The starting design was a 68-residue helical minibinder, set against a bacterial RCK N-terminal domain-containing protein.

Target sequence: MQLIGYDLVPYEQLNFIQSERHICANCLFKFDENLIDIAVKQGVEFSVICEDLSEAIIANATKAKFIICDTKNAKNFVKMAEFYMFDSKIACVIKDSSELEKLANLGVDTAIFTKGIKNGNF

Starting binder: QSPAERRRYYLRLFVAYGERSGLRRPEEIQARAAELDPAFATLGSRLVRLLERDPARFRELVAEVRAQ

Modelled complex:
């Protein structure tokens, strides 16, 4: 399992944005088809917060780096990623290392600590 | 070799390895994937989990890979 925002392991922060004017390298946003289209056209790495499986399918097809989901949904997101062989990594945002075992048991590819996200309330 | 061509090549190798070895040590496939190309370590992990959790889907994937 990859760790983002854990200081013992090198990482690059994800840049949380809410507007197309803030599209940047390694940005992160809630699922939005317009933001995805702009990020793809600019050739920047981006990650998408997905609330359902349909959004995850689109995020993977558009080559999102991370598909971020709630831990309640993680098992189903992981199953779909296994079935369709997603290149995008399934990730959950966590507060501290006590949650790592839960994510590992769910089969999550990446744990993102809140300090791994810039400009967001995660 | 393009990233798509490398992905197909590694997928073919890992599927063939999984089919022949019976995957008694799933960590070996992850380790071999990471040694060959770290960019495709996720594919190795997904293949191991697929073989363990959904062998019918793994067989379908083998057929899809062979048809390429």

Every structure and every verdict on binding here was computed from a model of the interface, not measured.

Helix 3 of the binder supplied most of the contacts. Its R46 lay against target A81, E82, M85 and F86, hydrogen-bonded to the backbone of F86 and S88, and formed a salt bridge with D109. Binder R49 paired with target E82 and D109 and bonded to the backbone of G107, while binder R53 also paired with E82.

Binder leucines L43, L47 and L61 gathered around target M85. From helix 4, R57 rested on target F83 and bonded to its backbone. From helix 1, R7 bonded to the backbone of target M85 and paired with D87.

Each mutant carried substitutions in the binder alone. It was made from, and compared with, the best design so far, called the incumbent.

## Mutant 1: R6Q+T42A+L50K

With R6Q+T42A+L50K, the modelled interaction became far weaker, and the starting design stayed. Binder R6 had made no lasting contact, T42 had grazed target F86 and K89, and L50 had grazed E82 and F83. The mutant could not be placed reliably, and such faint contacts did not explain so large a loss.

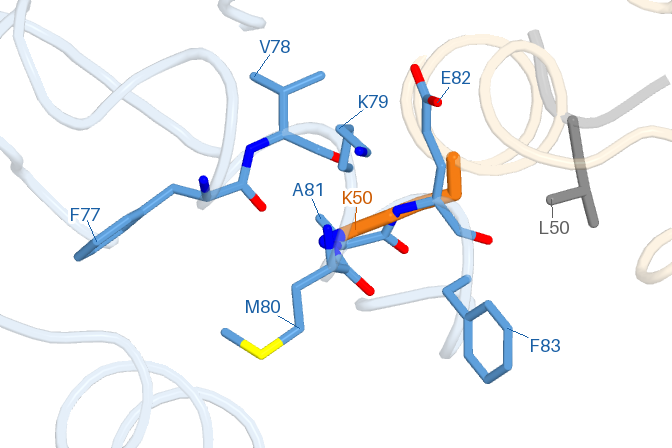
L50K laid onto the earlier pose near target E82 and F83, with the old side chain gray, the new one orange and target residues blue. Only one of the repeated predictions is pictured each time, with dashes for its possible hydrogen bonds; the description keeps to bonds found in a majority of the models.

## Mutant 2: R49D+R53K+R57I

R49D+R53K+R57I greatly weakened the modelled interaction, leaving no dependable pose. Aspartate at 49 put a negative charge where arginine had paired with target E82 and D109, which probably caused repulsion. Lysine at 53 kept the charge with less reach, and isoleucine at 57 had no side-chain donor for the backbone of target F83.

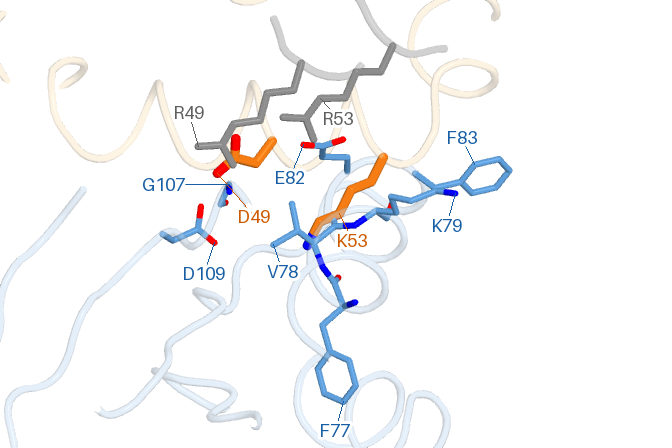
R49D and R53K overlaid on the earlier pose, with target E82, G107 and D109.

## Mutant 3: Q30H+S45R+L47A

Q30H+S45R+L47A made the modelled interaction far stronger, and this mutant became the incumbent. Unlike serine, R45 reached target D109 and formed a salt bridge. A47 only brushed target M85, where leucine had pressed against it, and position 30 stayed out of contact.

Helix 1 and the N-terminus also changed partners. R7 lost its bonds to target M85 and D87, while Q1 gained a backbone hydrogen bond to target K63, P3 met A61 and R6 met D87. The added charge pair, a roomier fit around M85, or both could have accounted for the gain.

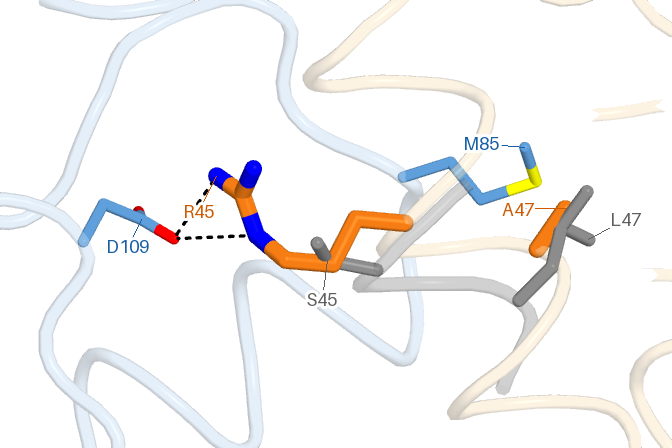
L47A and S45R beside target M85 and D109.

## Mutant 4: A47F+R57K

The modelled interaction was much weaker after A47F+R57K, and the binder's placement became uncertain. A phenyl ring at 47 may have crowded target M85. Lysine at 57 stayed positive but lacked arginine's flat guanidinium group, which may have suited both lying on target F83 and bonding to its backbone.

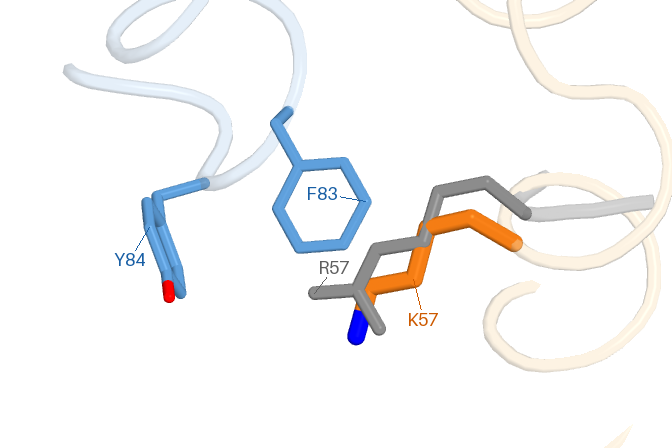
R57K next to target F83 and Y84.

## Mutant 5: R8A+A39S

R8A+A39S strengthened the modelled interaction, and both substitutions were carried forward. Position 8 had no persistent contact before or after, and S39 skimmed target D87 just as alanine had. The contacts therefore left the improvement unexplained.

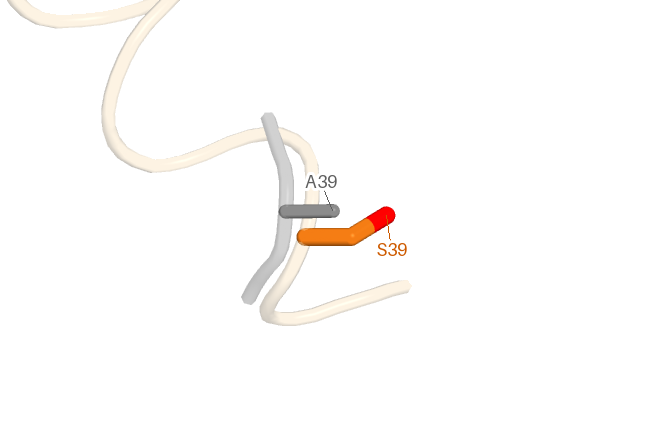
A39S, with no target residue near enough to be drawn.

## Mutant 6: R49Y+R57V

R49Y+R57V left the modelled interaction far weaker, without a trustworthy pose. In the incumbent, R49 had leaned on target E82 and bonded to the backbone of G107, while R57 had bonded to that of F83. Tyrosine and valine removed both positive charges and probably could not reproduce those backbone bonds.

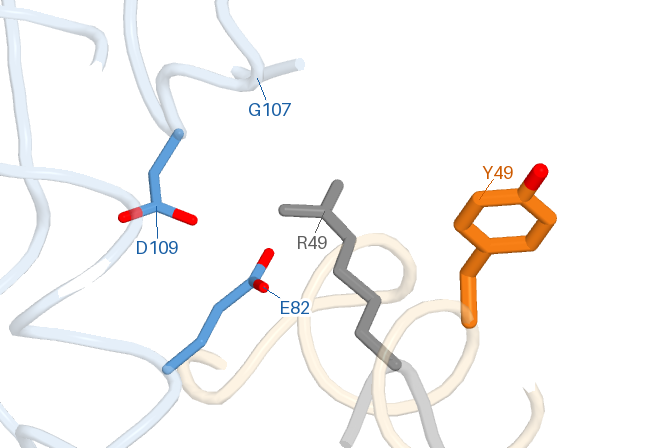
R49Y placed on the earlier pose, among target E82, G107 and D109.

## Mutant 7: Y10L+R53Y

Under Y10L+R53Y, the modelled interaction weakened sharply, and no reliable arrangement emerged. Binder Y10 had been only at the fringe of target M85, whereas R53 had held a salt bridge with E82. Neutral tyrosine could not replace that charge pair, a plausible cause, although Y10L may also have contributed.

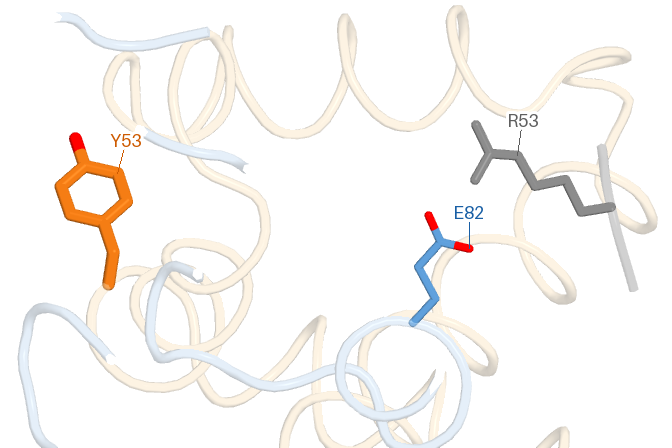
R53Y superimposed on the earlier pose, beside target E82.

## Mutant 8: A34L+L36V

The modelled interaction grew stronger with A34L+L36V, giving a new incumbent. Both positions lay in helix 2, and neither engaged the target before or after. Elsewhere, binder R46 stopped resting on target F86, which hardly explained a gain. An indirect effect on the packing of the binder's own helices was one possibility.

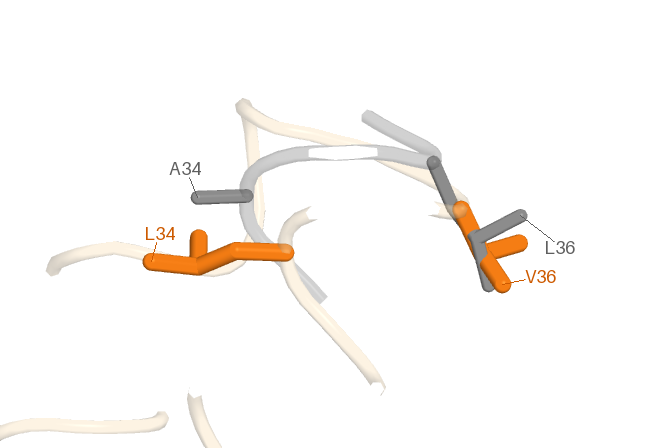
A34L and L36V, with no target residue within drawing range.

## Mutant 9: L51Y+D54N

L51Y+D54N left the modelled interaction essentially unchanged and was not adopted. Position 51 stayed clear of the target, loop residue N54 grazed target F83, and binder R46 regained its packing against F86. These small additions brought no evident benefit.

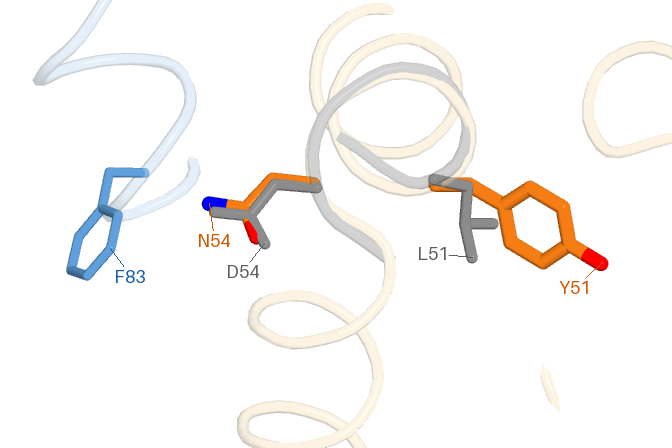
D54N and L51Y, shown with target F83.

## Mutant 10: R7M+Y10M

R7M+Y10M weakened the modelled interaction, so the incumbent stood. By this stage, binder R7 bonded to the backbone of target Y84, and both R7 and Y10 lay against M85. Methionine at 7 kept the packing but lost the hydrogen bond, while methionine at 10 scarcely reached M85. Binder T42 also lost its contact with target D87, although R46 regained F86. Nonpolar character alone apparently could not replace a donor and a broad ring.

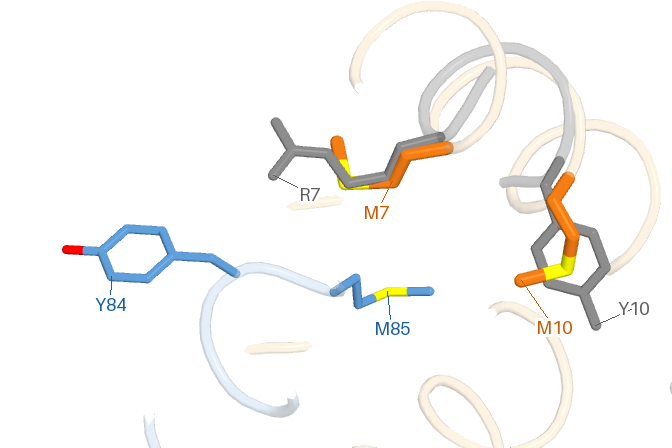
R7M and Y10M beside target Y84 and M85.

## Mutant 11: R7M+A47F

A far weaker modelled interaction followed R7M+A47F, and the pose was unresolved. Methionine again removed the donor for the backbone of target Y84, and phenylalanine again added bulk beside M85. Both mutants carrying F47 had now lost a reliable pose, consistent with crowding, though neither tested it alone.

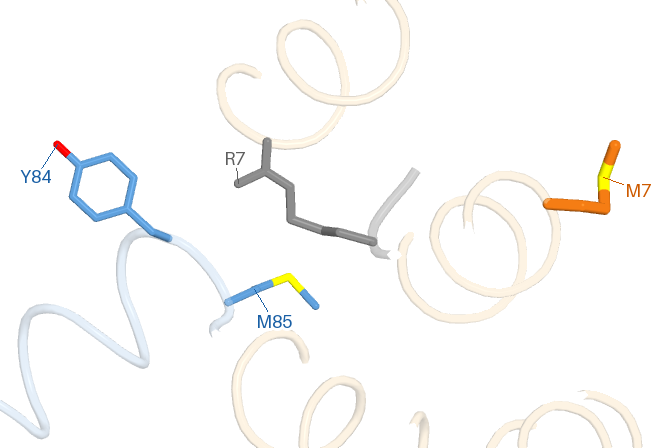
R7M laid onto the earlier pose, near target Y84 and M85.

## Mutant 12: P3R+A47L

P3R+A47L made the modelled interaction much weaker. Proline had nestled against target A61 and K63, whereas R3 paired with D87, and the restored L47 pressed on M85 again. Binder R7 left the backbone of target Y84 for its original bonds to M85 and D87. Meanwhile, Q1 lost target K63 and R6 lost its salt bridge with D87.

Helix 1 thus seemed to return toward its starting arrangement, and the new salt bridges did not compensate. This fitted a preference for a small residue at 47, but losing the proline could also have been responsible.

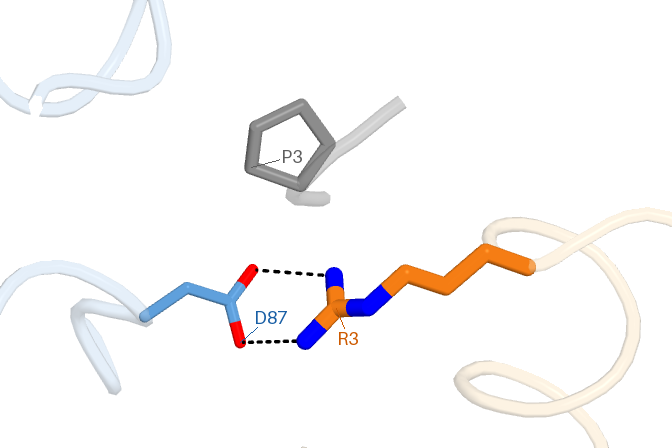
P3R near target D87, with the old binder laid onto the new pose.

## Mutant 13: R45W+L61F

With R45W+L61F, the modelled interaction weakened greatly. Tryptophan lost the salt bridge to target D109 and found no other partner, while F61 still lay against M85. Binder Q1, P3 and R6 lost their respective links to target K63, A61 and D87, though R7 gained a bond to the M85 backbone and R46 regained F86. The missing charge, or a shift imposed by the larger ring at 61, may have been the cause.

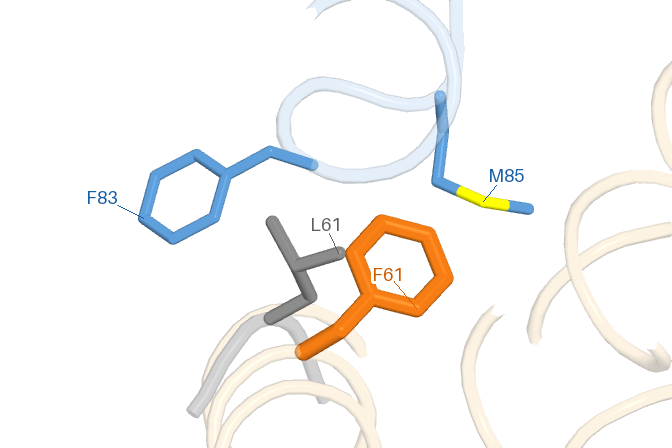
L61F next to target F83 and M85.

## Mutant 14: F40K+R45S

F40K+R45S produced a far weaker modelled interaction. Returning to serine at 45 removed the salt bridge with target D109, and no other contact changed, which supported a role for R45. Position 40 had no regular target contact in either form, but replacing phenylalanine with a charged residue could have disturbed the binder's fold.

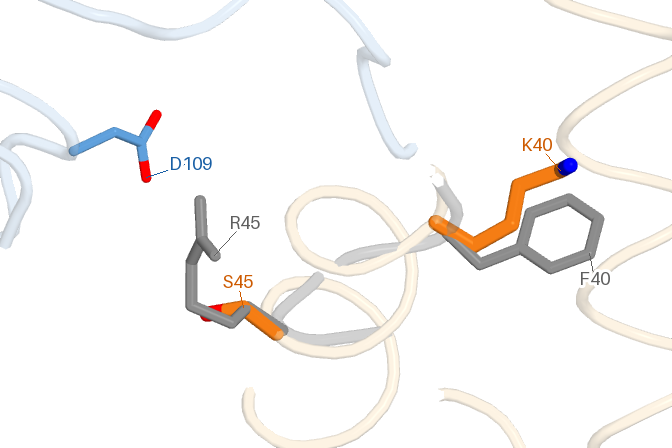
R45S and F40K, shown with target D109.

## Mutant 15: S2W+R57V

After S2W+R57V, the modelled interaction was much weaker, and the binder had no settled placement. S2 had lacked a stable target contact, so the clearer loss was the hold of R57 on target F83, which a short, nonpolar valine was unlikely to match. The bulky tryptophan may also have disturbed the neighbouring Q1 and P3.

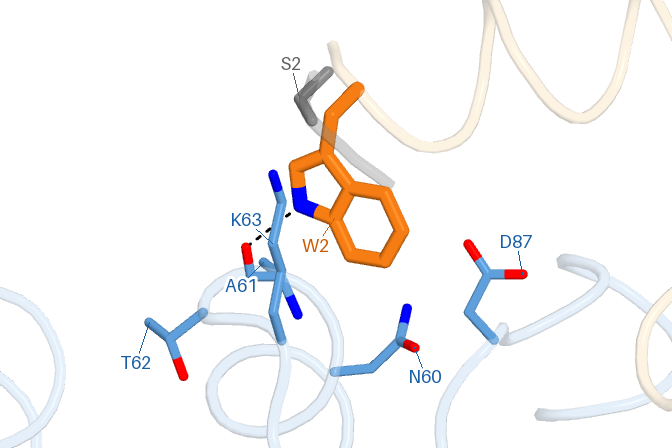
S2W near target N60, A61, K63 and D87.

## Mutant 16: R46K+R57V

R46K+R57V severely weakened the modelled interaction and gave no credible pose. Binder R46 had joined the backbone of target F86 and S88 to the side chain of D109. Lysine preserved the charge but probably could not span that network. Because R57V came with it, the cost of R46K itself remained unknown.

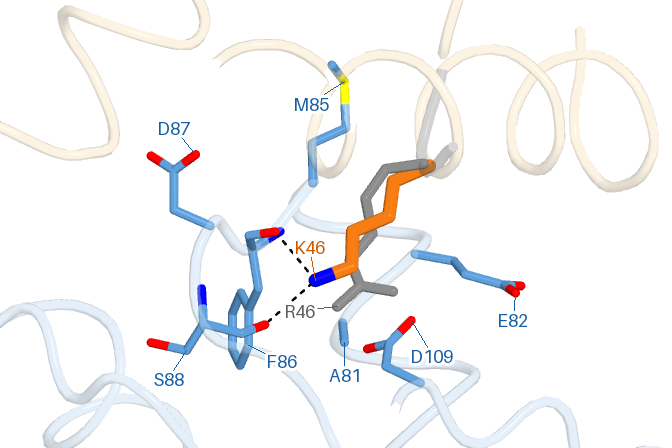
R46K among target A81, M85, F86, S88 and D109.

## Mutant 17: L50H+R57Q

The modelled interaction became far weaker with L50H+R57Q. The incumbent's L50 had fitted against target E82 and M85, whereas histidine only skimmed E82 and F83. Q57 still rested on target F83 but lost the backbone hydrogen bond. Binder L61 also lost M85, although R46 gained packing on E82 and F86. Poorer cover of M85 and the missing bond were both likely contributors.

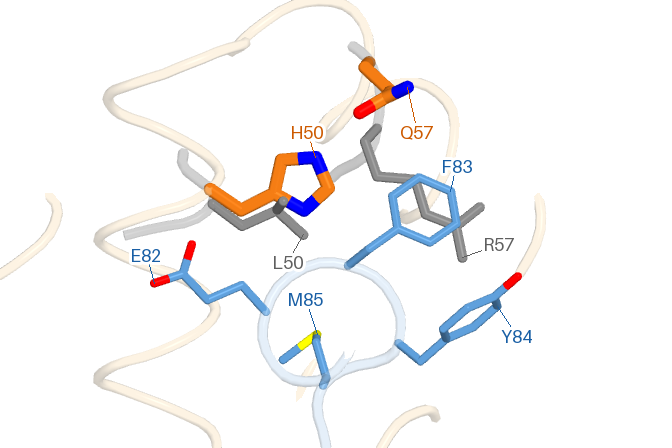
L50H and R57Q beside target E82, F83 and M85.

## Mutant 18: R6N+R7V

R6N+R7V gave a much weaker modelled interaction and an indeterminate pose. R6 had paired with target D87, and R7 had bonded to the backbone of Y84 while lying along M85. The shorter, neutral replacements presumably deprived helix 1 of these polar anchors.

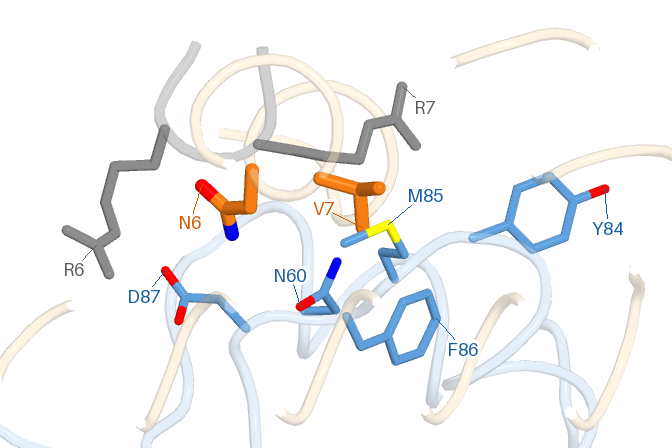
R7V and R6N overlaid on the earlier pose, near target Y84, M85 and D87.

## Mutant 19: Q1D+L43N+R49N

Q1D+L43N+R49N weakened the modelled interaction by a wide margin, and the complex could not be positioned with confidence. N43 put a polar amide where leucine had covered target M85 and D87, and N49 was probably too short to reach the backbone of G107. The link from Q1 to target K63 had been a backbone hydrogen bond, so the effect of Q1D was harder to infer.

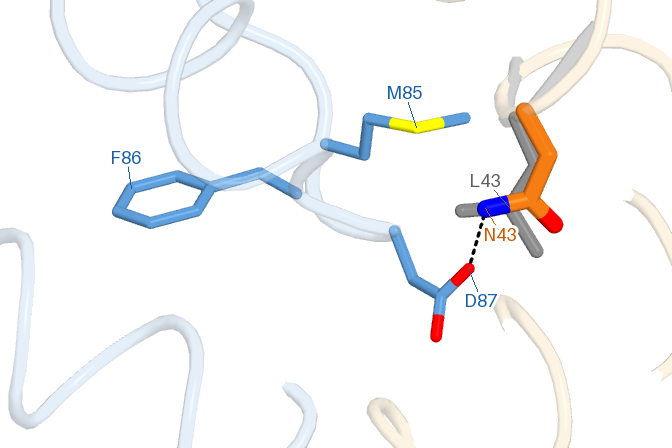
L43N beside target M85, F86 and D87.

## What the target favored

The best design was mutant 8, which carried R8A+Q30H+A34L+L36V+A39S+S45R+L47A relative to the start. Its modelled interaction was far stronger than the starting design's, and its interface was predicted with confidence.

Final binder: QSPAERRAYYLRLFVAYGERSGLRRPEEIHARALEVDPSFATLGRRAVRLLERDPARFRELVAEVRAQ

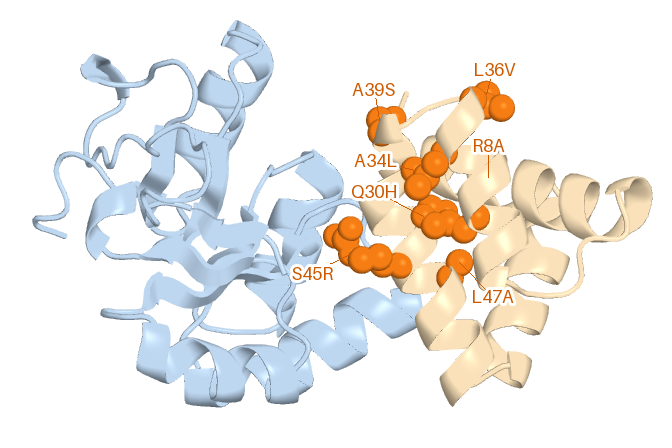
The whole final complex, with the target pale blue, the binder pale orange and side chains that differ from the start as orange spheres.

The predictions favored a largely nonpolar pocket around target M85, built from binder Y10, L11, L43, L50 and L61 and flanked by R7 and R46. Alanine at 47 appeared to leave useful room beside it.

Around that pocket, they favored arginines facing the target's acids: R6 at D87, R45 and R46 at D109, and R53 at E82. Arginines also supplied hydrogen bonds to the target backbone, with R7 at Y84, R46 at F86 and S88, R49 at G107 and R57 at F83. At the edge, binder Q1 and P3 engaged the target patch around A61 and K63.

The predictions disfavored mutants that shortened or neutralized these arginines, added bulk at 47, or put polar residues at 43 or 50. Even the mutants that kept a charge through lysine fared poorly. Because substitutions always came in groups, each of these positional preferences remained an inference.